A binder for this site on the DUF3293 domain-containing protein from Acetobacter has to handle mixed chemistry. Greasy side chains on the target's strands lie beside loops carrying both positive and negative charges, so a group that suits one residue may sit badly with its neighbor. The structures and binding effects here are all computed, not measured, and may be mistaken.

Target sequence: MGRVRVLSPALFRAYCLTAYRAGALDVRVGRRARNVTERGDIVFLSACNPGGRRYPDRWNGRMMERLSEQLRRYDYIAGEGRLGRWAESLVAARMPLAKSLCLARLFRQNGVVLVRRDQIARLILLR

Starting nanobody: DVQLQASGGGSVQAGGSLRLSCVASQNIFDFFSMGWYRQVPGSQRERVALINNANTRYAGSVEGRFTISRDNAKNSIYLQMNNLKPEDSAVYYCRANYTGYYWGQGTQVTVSS

Computed backbone of the complex, before any changes:
């Protein structure tokens, strides 16, 4: 049944080097999140560039609008993932991890970045 | 850090209206949410209204009478309070949900019979 999604070493390294930024949050996979004083899950989630393939900005914008409709009951803020000159729109949302993974699958993403107070930020891959 | 300045409180007779304002020191689009809370002496603060990037939410006791709104250009949220009742008398606080919770100073609302 459950096959763990496998990333190439280069793609995994890119996730670990990416800065996930939204509002005061500036988070990297494998490091403790700063500026998180409230308990509960924060999830970084995108609908852009499914499968890591670059898509046109207009298309990515429409996907982010559709993601926002799915997030209507949750508190979220706009942000970006940045690695050098590369940047991708995303959101940071206060929502349950399980729901965020359902949305990541819907938008054909590889996973989400989970942030909790006083914990190392984690990349959670879809199965 | 985040500073919030609430204003617009005052005294009105029952059935009257007031509009509260809360100005933030930075871009409120970057907050997870903002809201209005109220407190009477001896009680805990209760949430009155919440606004985020997607929607608004209200306590049942004020739904249909109060409207929360925001103006990102002015970094402000507002609470339009209509058909006020003596039970609405309280100190009203604005709050921002950002890196944690940040509170403004209170503004008194007094509704007389």
């Amino acid at each position: 049944m459950g096959r763990v999604r496998v990333l190439s070493p280069a793609l995994f390294r890119a996730y670990c080097l990416t800065a996930y930024r939204a509002g005061a949050l500036d988070v990297r996979v494998g490091r403790r999140a700063r500026n998180v004083t409230e308990r509960g899950d924060i999830v970084f989630l995108s609908a852009c560039n499914p499968g890591g393939r670059r898509y046109p900005d207009r298309w990515n914008g429409r996907m982010m609008e559709r993601l926002s409709e799915q997030l209507r009951r949750y508190d979220y803020i706009a942000g970006e993932g940045r690695l050098g000159r590369w940047a991708e729109s995303l959101v940071a949302a206060r929502m349950p991890l399980a729901k965020s993974l359902c949305l990541a699958r819907l938008f054909r993403q590889n996973g989400v970045v989970l942030v909790r107070r006083d914990q190392i930020a984690r990349l959670i891959l879809l199965r | 850090d985040v500073q919030l300045q609430a204003s617009g409180g005052g005294s009105v007779q029952a059935g009257g209206s007031l509009r509260l304002s809360c100005v933030a020191s930075q871009n409120i689009f970057d907050f997870f949410s903002m809201g209005w809370y109220r407190q009477v002496p001896g009680s805990q603060r209760e949430r009155v209204a919440l606004i985020n990037n997607a929607n608004t939410r209200y306590a049942g006791s004020v739904e249909g009478r109060f409207t929360i709104s925001r103006d990102n250009a002015k970094n402000s949220i507002y609470l339009q309070m209509n058909n006020l009742k003596p039970e609405d008398s309280a100190v009203y606080y604005c709050r921002a949900n950002y890196t944690g919770y940040y509170w403004g100073q209170g503004t008194q609302v007094t509704v007389s019979s």

Numbering runs sequentially along each chain, with no antibody scheme. The nanobody reaches the target with its three binding loops, CDR1, CDR2 and CDR3. Each step makes one or two swaps in the working design, the best so far, and is compared with it.

Adding D30R in CDR1 and Y98S in CDR3 to the binder should make binding tighter. D30 only rested against target G23, while the longer arginine also hydrogen bonds to its backbone. Serine gives up the tyrosine's packing and hydrogen bond at target A24, but its own backbone bonds to target R94. Binder F32 and T99 also gain contact with target L25, though CDR2 loses some packing. Neither swap can take sole credit, and both enter the working design.

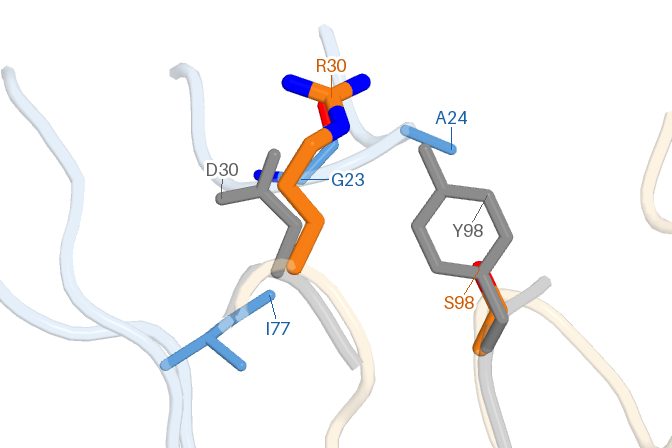
D30R and Y98S near target G23, A24 and I77, with old side chains gray, new ones orange and target residues blue. Throughout, dashed lines are the polar contacts of just the one model drawn; some don't hold up in repeat predictions, and the text doesn't count them.

The interface after T99I and G100A, both in CDR3, is plausibly far less stable. T99 nestles against target A24, L25, N35 and V36 and hydrogen bonds to the backbones of N35 and T37, while G100 only grazes the target. The variant has no reliable modelled pose. Losing the threonine hydroxyl may matter, but the two effects cannot be separated.

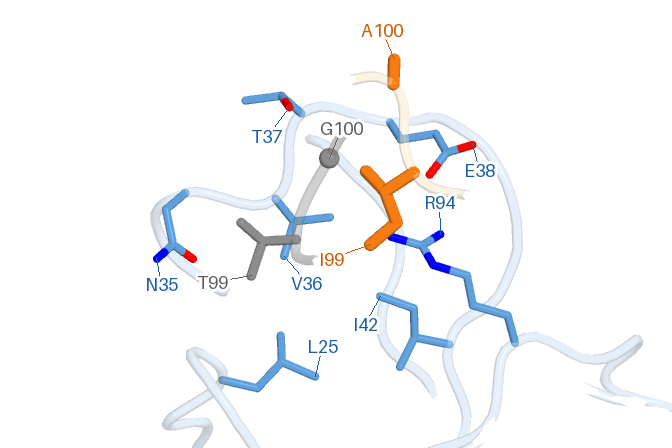
T99I and G100A laid onto the earlier pose, near target L25, N35, V36 and T37.

A54V within CDR2 is predicted to disfavor binding. Alanine skims target R72 and Y76, whereas valine packs against Y76. Extra contact evidently need not help, and the contacts do not explain the loss. Alanine stays.

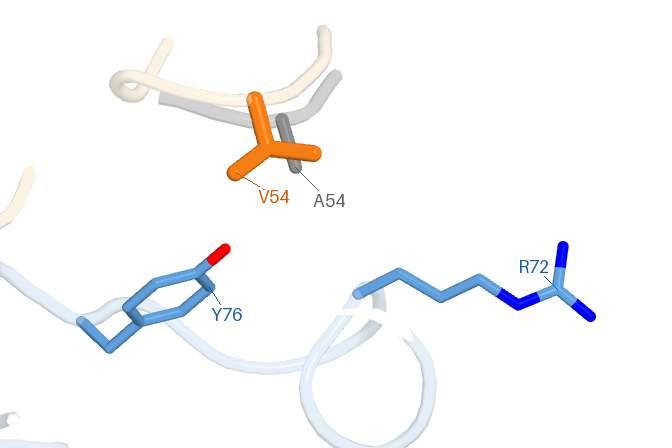
A54V beside target R72 and Y76.

The complex with the CDR1 variant S33T is expected to hold far less tightly than the working design. S33 hydrogen bonds to target D75, and with threonine no dependable pose emerges. The hydroxyl survives the swap, so the added methyl group may be what fits poorly.

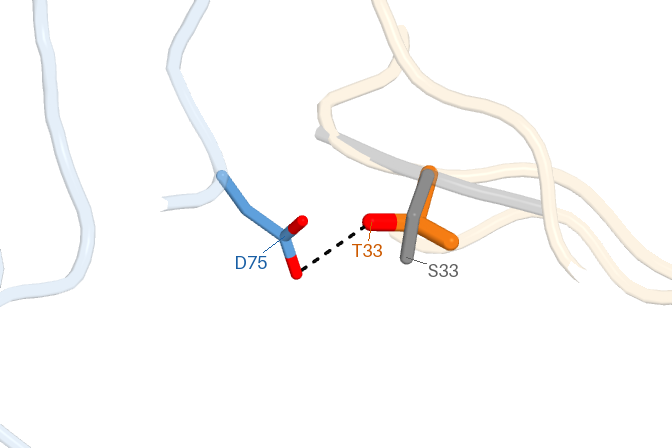
S33T beside target D75.

Adding R30H and S33G to CDR1 should weaken binding. Histidine loses the arginine's hydrogen bond to target G23, and glycine has no hydroxyl to offer target D75. In CDR2, N52 trades its bond to D75 for one to the target's Y74 backbone, and N53 lets go of target Y76. These polar losses probably outweigh some new packing nearby.

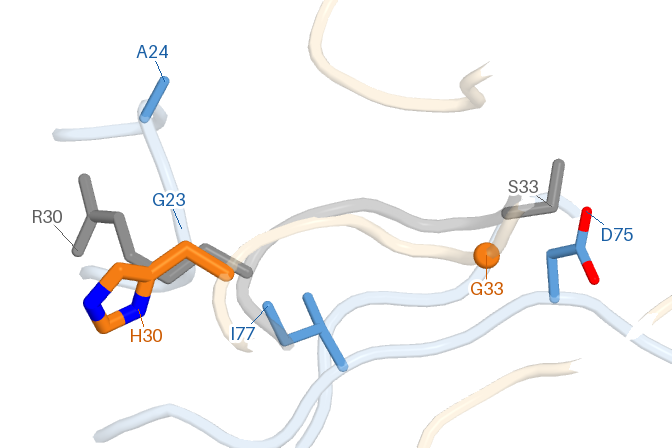
R30H and S33G near target G23, A24, D75 and I77.

With F32I in CDR1 and G100F in CDR3, the interface is plausibly much less stable. F32 fills a pocket lined by target L25, I42, D75, Y76, I77, A92, A93 and R94. Isoleucine might underfill it, or a ring at position 100 might crowd the target, but there is no trustworthy pose to tell us which.

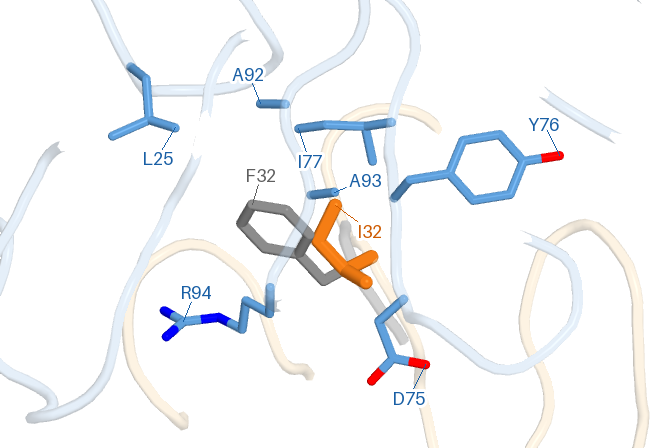
F32I laid onto the earlier pose, among target L25, Y76, I77, A92 and R94.

Together, F32L in CDR1 and Y101W in CDR3 strongly disfavor binding in the model. Leucine is greasy but lacks the flat ring that occupied the pocket, and tryptophan enlarges a side chain that lay against target E38. The variant finds no convincing placement, and either swap could be responsible.

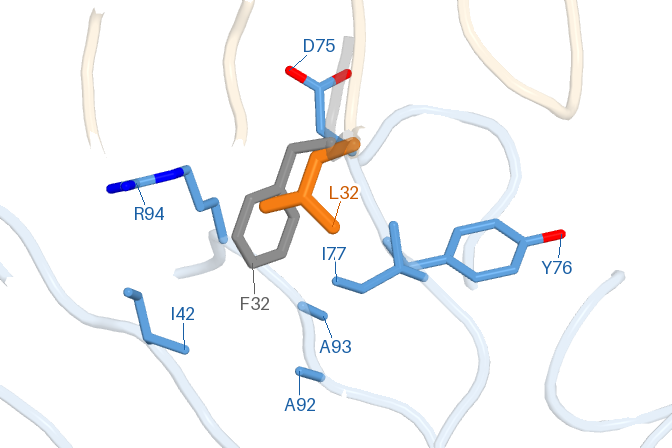
F32L laid onto the earlier pose, among target I42, Y76, I77, A92 and R94.

The variant with F31I in CDR1 and R57D in CDR2 is predicted to bind less tightly than the working design. Position 31 only brushes target I77 with either side chain. R57 lightly touches target R73 and D75, while aspartate makes no lasting contact, and binder R30 loses its bond to target G23. Reversing the charge near D75 is a possible cause.

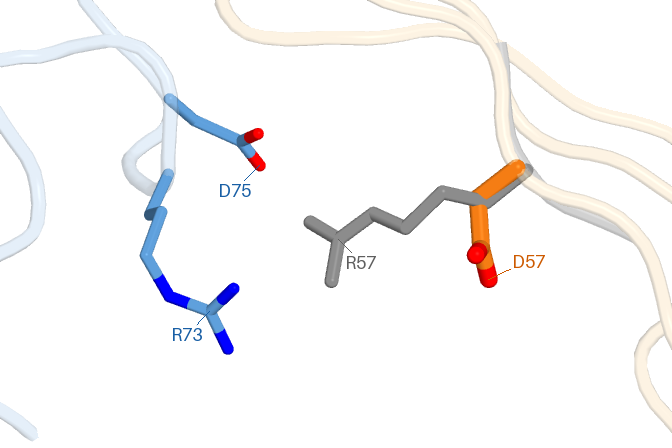
R57D near target R73 and D75.

Adding T99F to CDR3 should make binding much weaker. Threonine fits against target L25 and V36 while bonding to the N35 backbone, and phenylalanine yields no reliable pose. Since this swap comes alone, it suggests that the spot wants a compact side chain, a hydroxyl, or both.

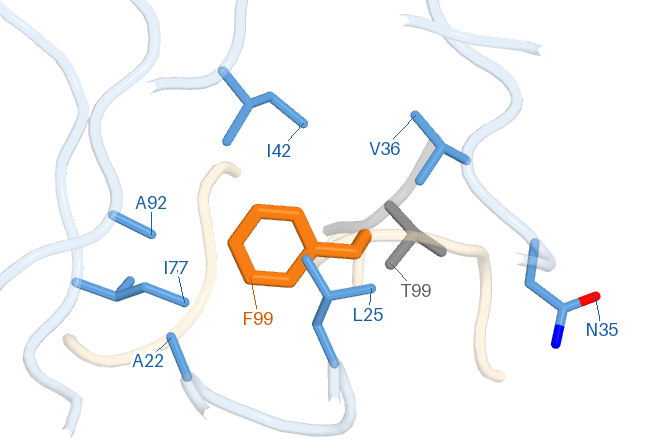
T99F near target L25, N35, V36 and I42.

After R57H in CDR2, the interface is plausibly less stable. Histidine is shorter and mostly uncharged, and it does not keep even the arginine's light touch on target R73 and D75. Binder A54 gains packing on target R72, apparently too little to compensate.

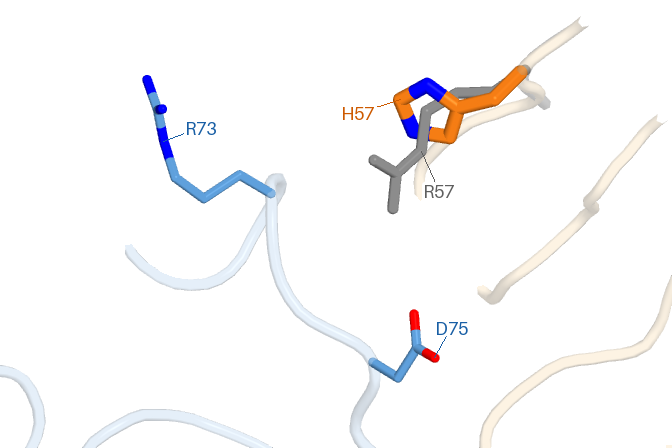
R57H near target R73 and D75.

S33T in CDR1 with N55D in CDR2 is computed to work heavily against binding. The original residues hydrogen bond to target D75 and the R72 backbone, respectively, and the variant has no clear pose. S33T was already very costly alone, so this says little about N55D.

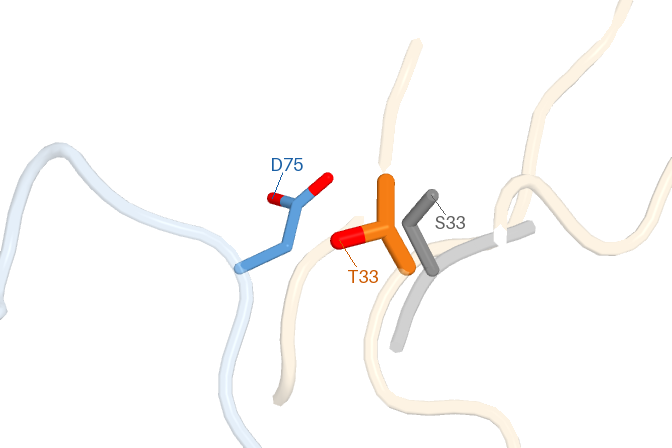
S33T laid onto the earlier pose, beside target D75.

The complex with the CDR1 variant F29D is predicted to be tighter than with the working design. Both side chains make only glancing contact with target I77, so the contacts do not account for the gain. The swap is carried forward.

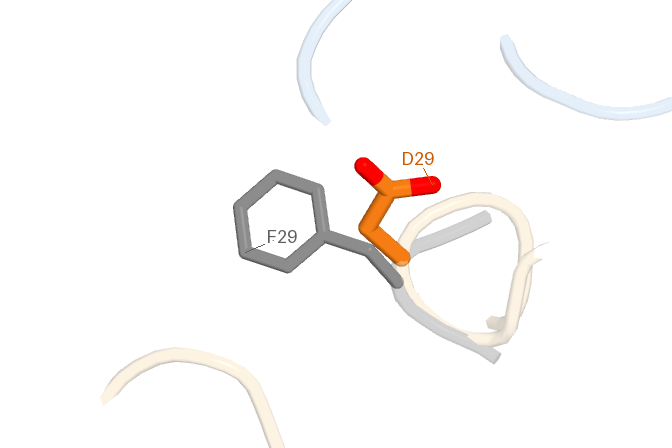
F29D, with no target residue close enough to be drawn.

Adding F32H in CDR1 and G100S in CDR3 should weaken binding sharply. Histidine offers the largely greasy pocket a smaller, more polar ring, while serine adds a side chain near target T37, E38 and R94. A poor pocket match is a reasonable guess, but the swaps are paired and no firm pose results.

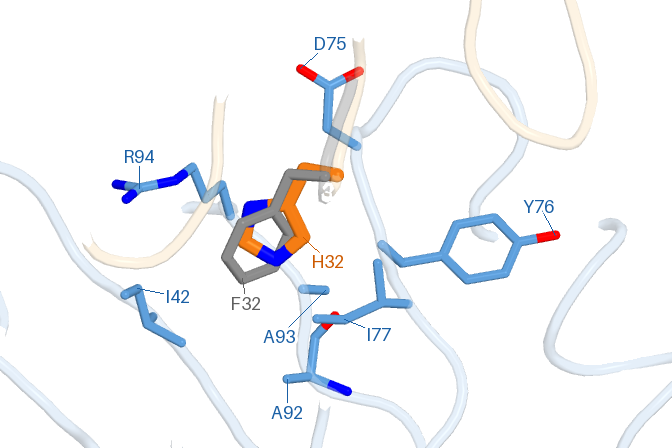
F32H laid onto the earlier pose, among target I42, Y76, I77, A92 and R94.

The interface after N53D in CDR2 is plausibly far less stable. N53 hydrogen bonds to the backbone of target Y76, whereas aspartate has no steady partner. Asparagine can donate a hydrogen bond and aspartate normally cannot, which may explain the loss. A new bond from binder N97 to target D75 does not rescue it.

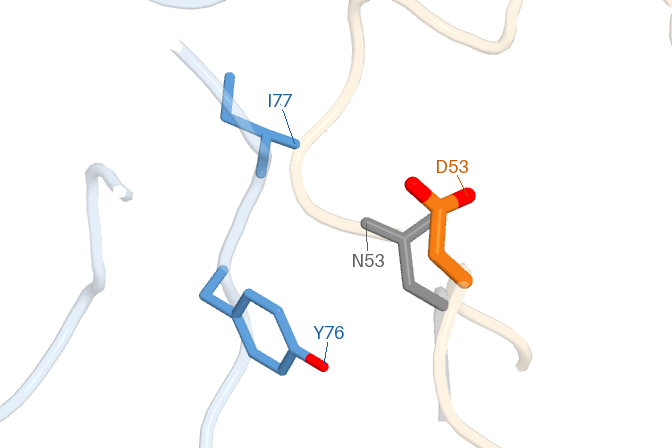
N53D beside target Y76 and I77.

R57Y within CDR2 strongly disfavors predicted binding. Arginine here just grazes target R73, and tyrosine grazes R72 and R73. Such faint contacts cannot explain the drop, though every replacement tried at this position removes a positive charge near target D75.

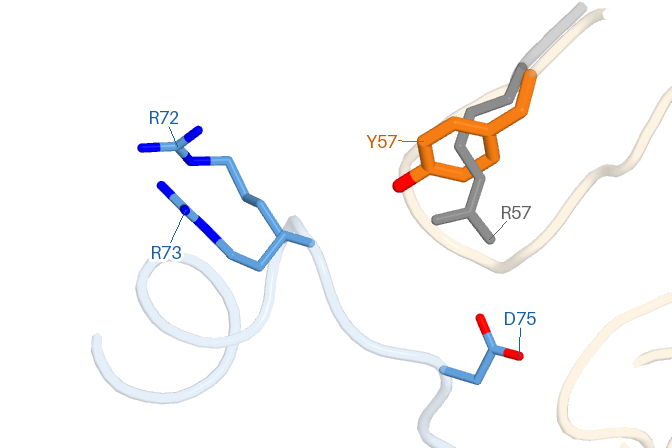
R57Y near target R72, R73 and D75.

The variant with F32Y in CDR1 and N53Y in CDR2 is expected to bind far less tightly than the working design. One swap brings a hydroxyl to the greasy pocket, and the other removes the amide that bonded to target Y76. Either could be why no credible pose appears.

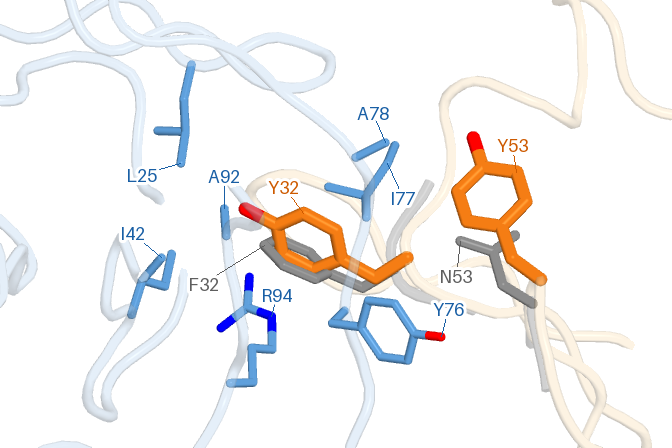
F32Y and N53Y near target L25, I42, Y76, I77 and R94.

Adding N97D and G100T to CDR3 should tighten binding. N97 hydrogen bonded to target R94, and aspartate turns that into a salt bridge while keeping the packing, although it lies near the like charge of target D75. Threonine packs against and hydrogen bonds to target T37, which glycine hardly reached. Binder N52 gains a bond to the target's Y74 backbone, while S98 loses its bond to R94. The swaps share the credit and join the working design.

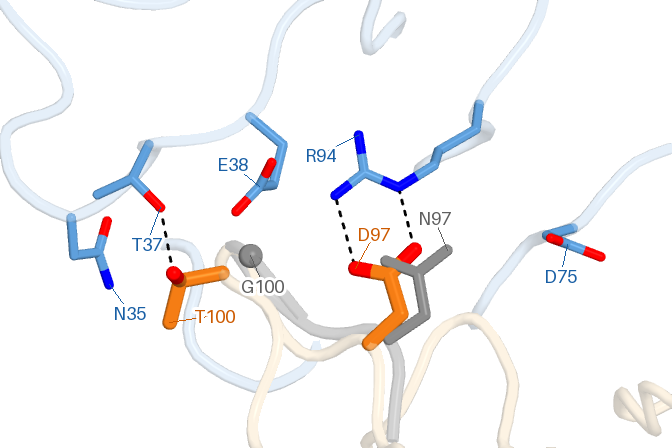
N97D and G100T near target T37, E38, D75 and R94.

With R30L and F32W in CDR1, the interface is plausibly much less stable. Leucine still rests on target G23 but cannot hydrogen bond to it. Tryptophan touches the same pocket residues as phenylalanine, yet its bulk may shift the binder: R57 loses the salt bridge it now makes with target D75, and D97 comes near the like charge of target E38. The cost cannot be assigned to one swap.

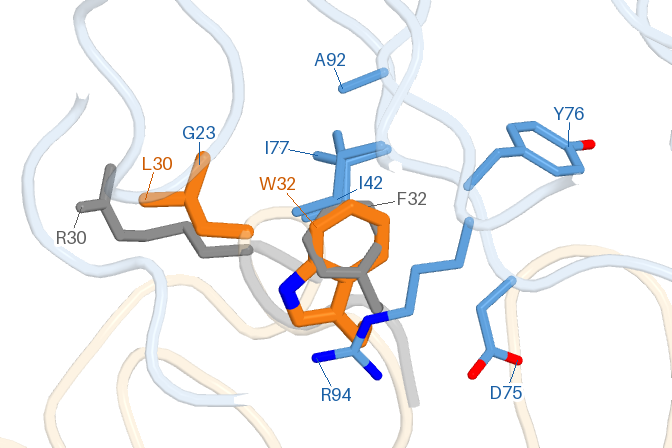
R30L and F32W near target G23, I42, Y76, I77 and R94.

A54V in CDR2, now in the updated working design, is predicted to disfavor binding strongly. Alanine again only skims the target, while valine presses against its Y76, I77 and A78. Binder R30 and N52 lose their bonds to the target's G23 and Y74 backbones, suggesting that the extra bulk nudges the loops out of place.

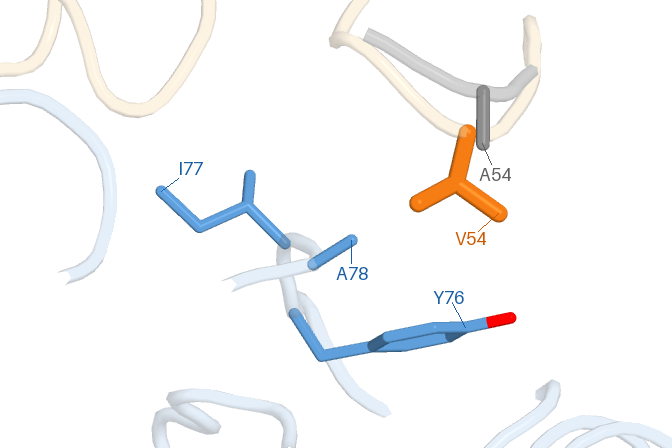
A54V near target Y76, I77 and A78, with the old binder laid onto the new pose.

The best design overall carries F29D, D30R, N97D, Y98S and G100T. It is predicted to bind far better than the starting nanobody, with a confidently modelled interface.

Final nanobody: DVQLQASGGGSVQAGGSLRLSCVASQNIDRFFSMGWYRQVPGSQRERVALINNANTRYAGSVEGRFTISRDNAKNSIYLQMNNLKPEDSAVYYCRADSTTYYWGQGTQVTVSS

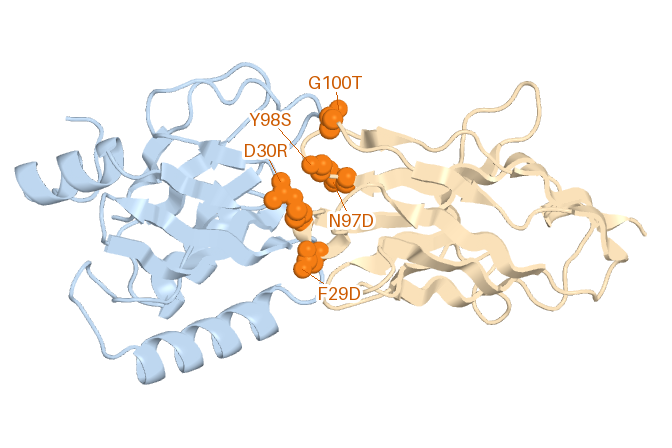
The final complex, with the target pale blue, the binder pale orange and the changed side chains as orange spheres.

For this target, the predictions favor a phenylalanine at binder position 32, filling the pocket around target L25, I42, I77 and A92. Every variant that replaced it fared far worse, although each carried a second swap. Around that ring they favor hydrogen bonds to the target's backbone: R30 to G23, N53 to Y76, N55 to R72 and T99 to N35 and T37. Target D75 is best served by binder N52 and a positive R57, with serine kept at 33. In CDR3, the favored combination is a small S98, D97 facing target R94, T100 against target T37 and Y101 on target E38. Aspartate at 29 helps for reasons the contacts leave open.

The predictions argue against extra bulk at binder positions 33, 54 and 99, an acid at 53, and giving up the arginine at 57. More packing does not by itself improve predicted binding here, and it can come at the expense of the hydrogen bonds around the pocket.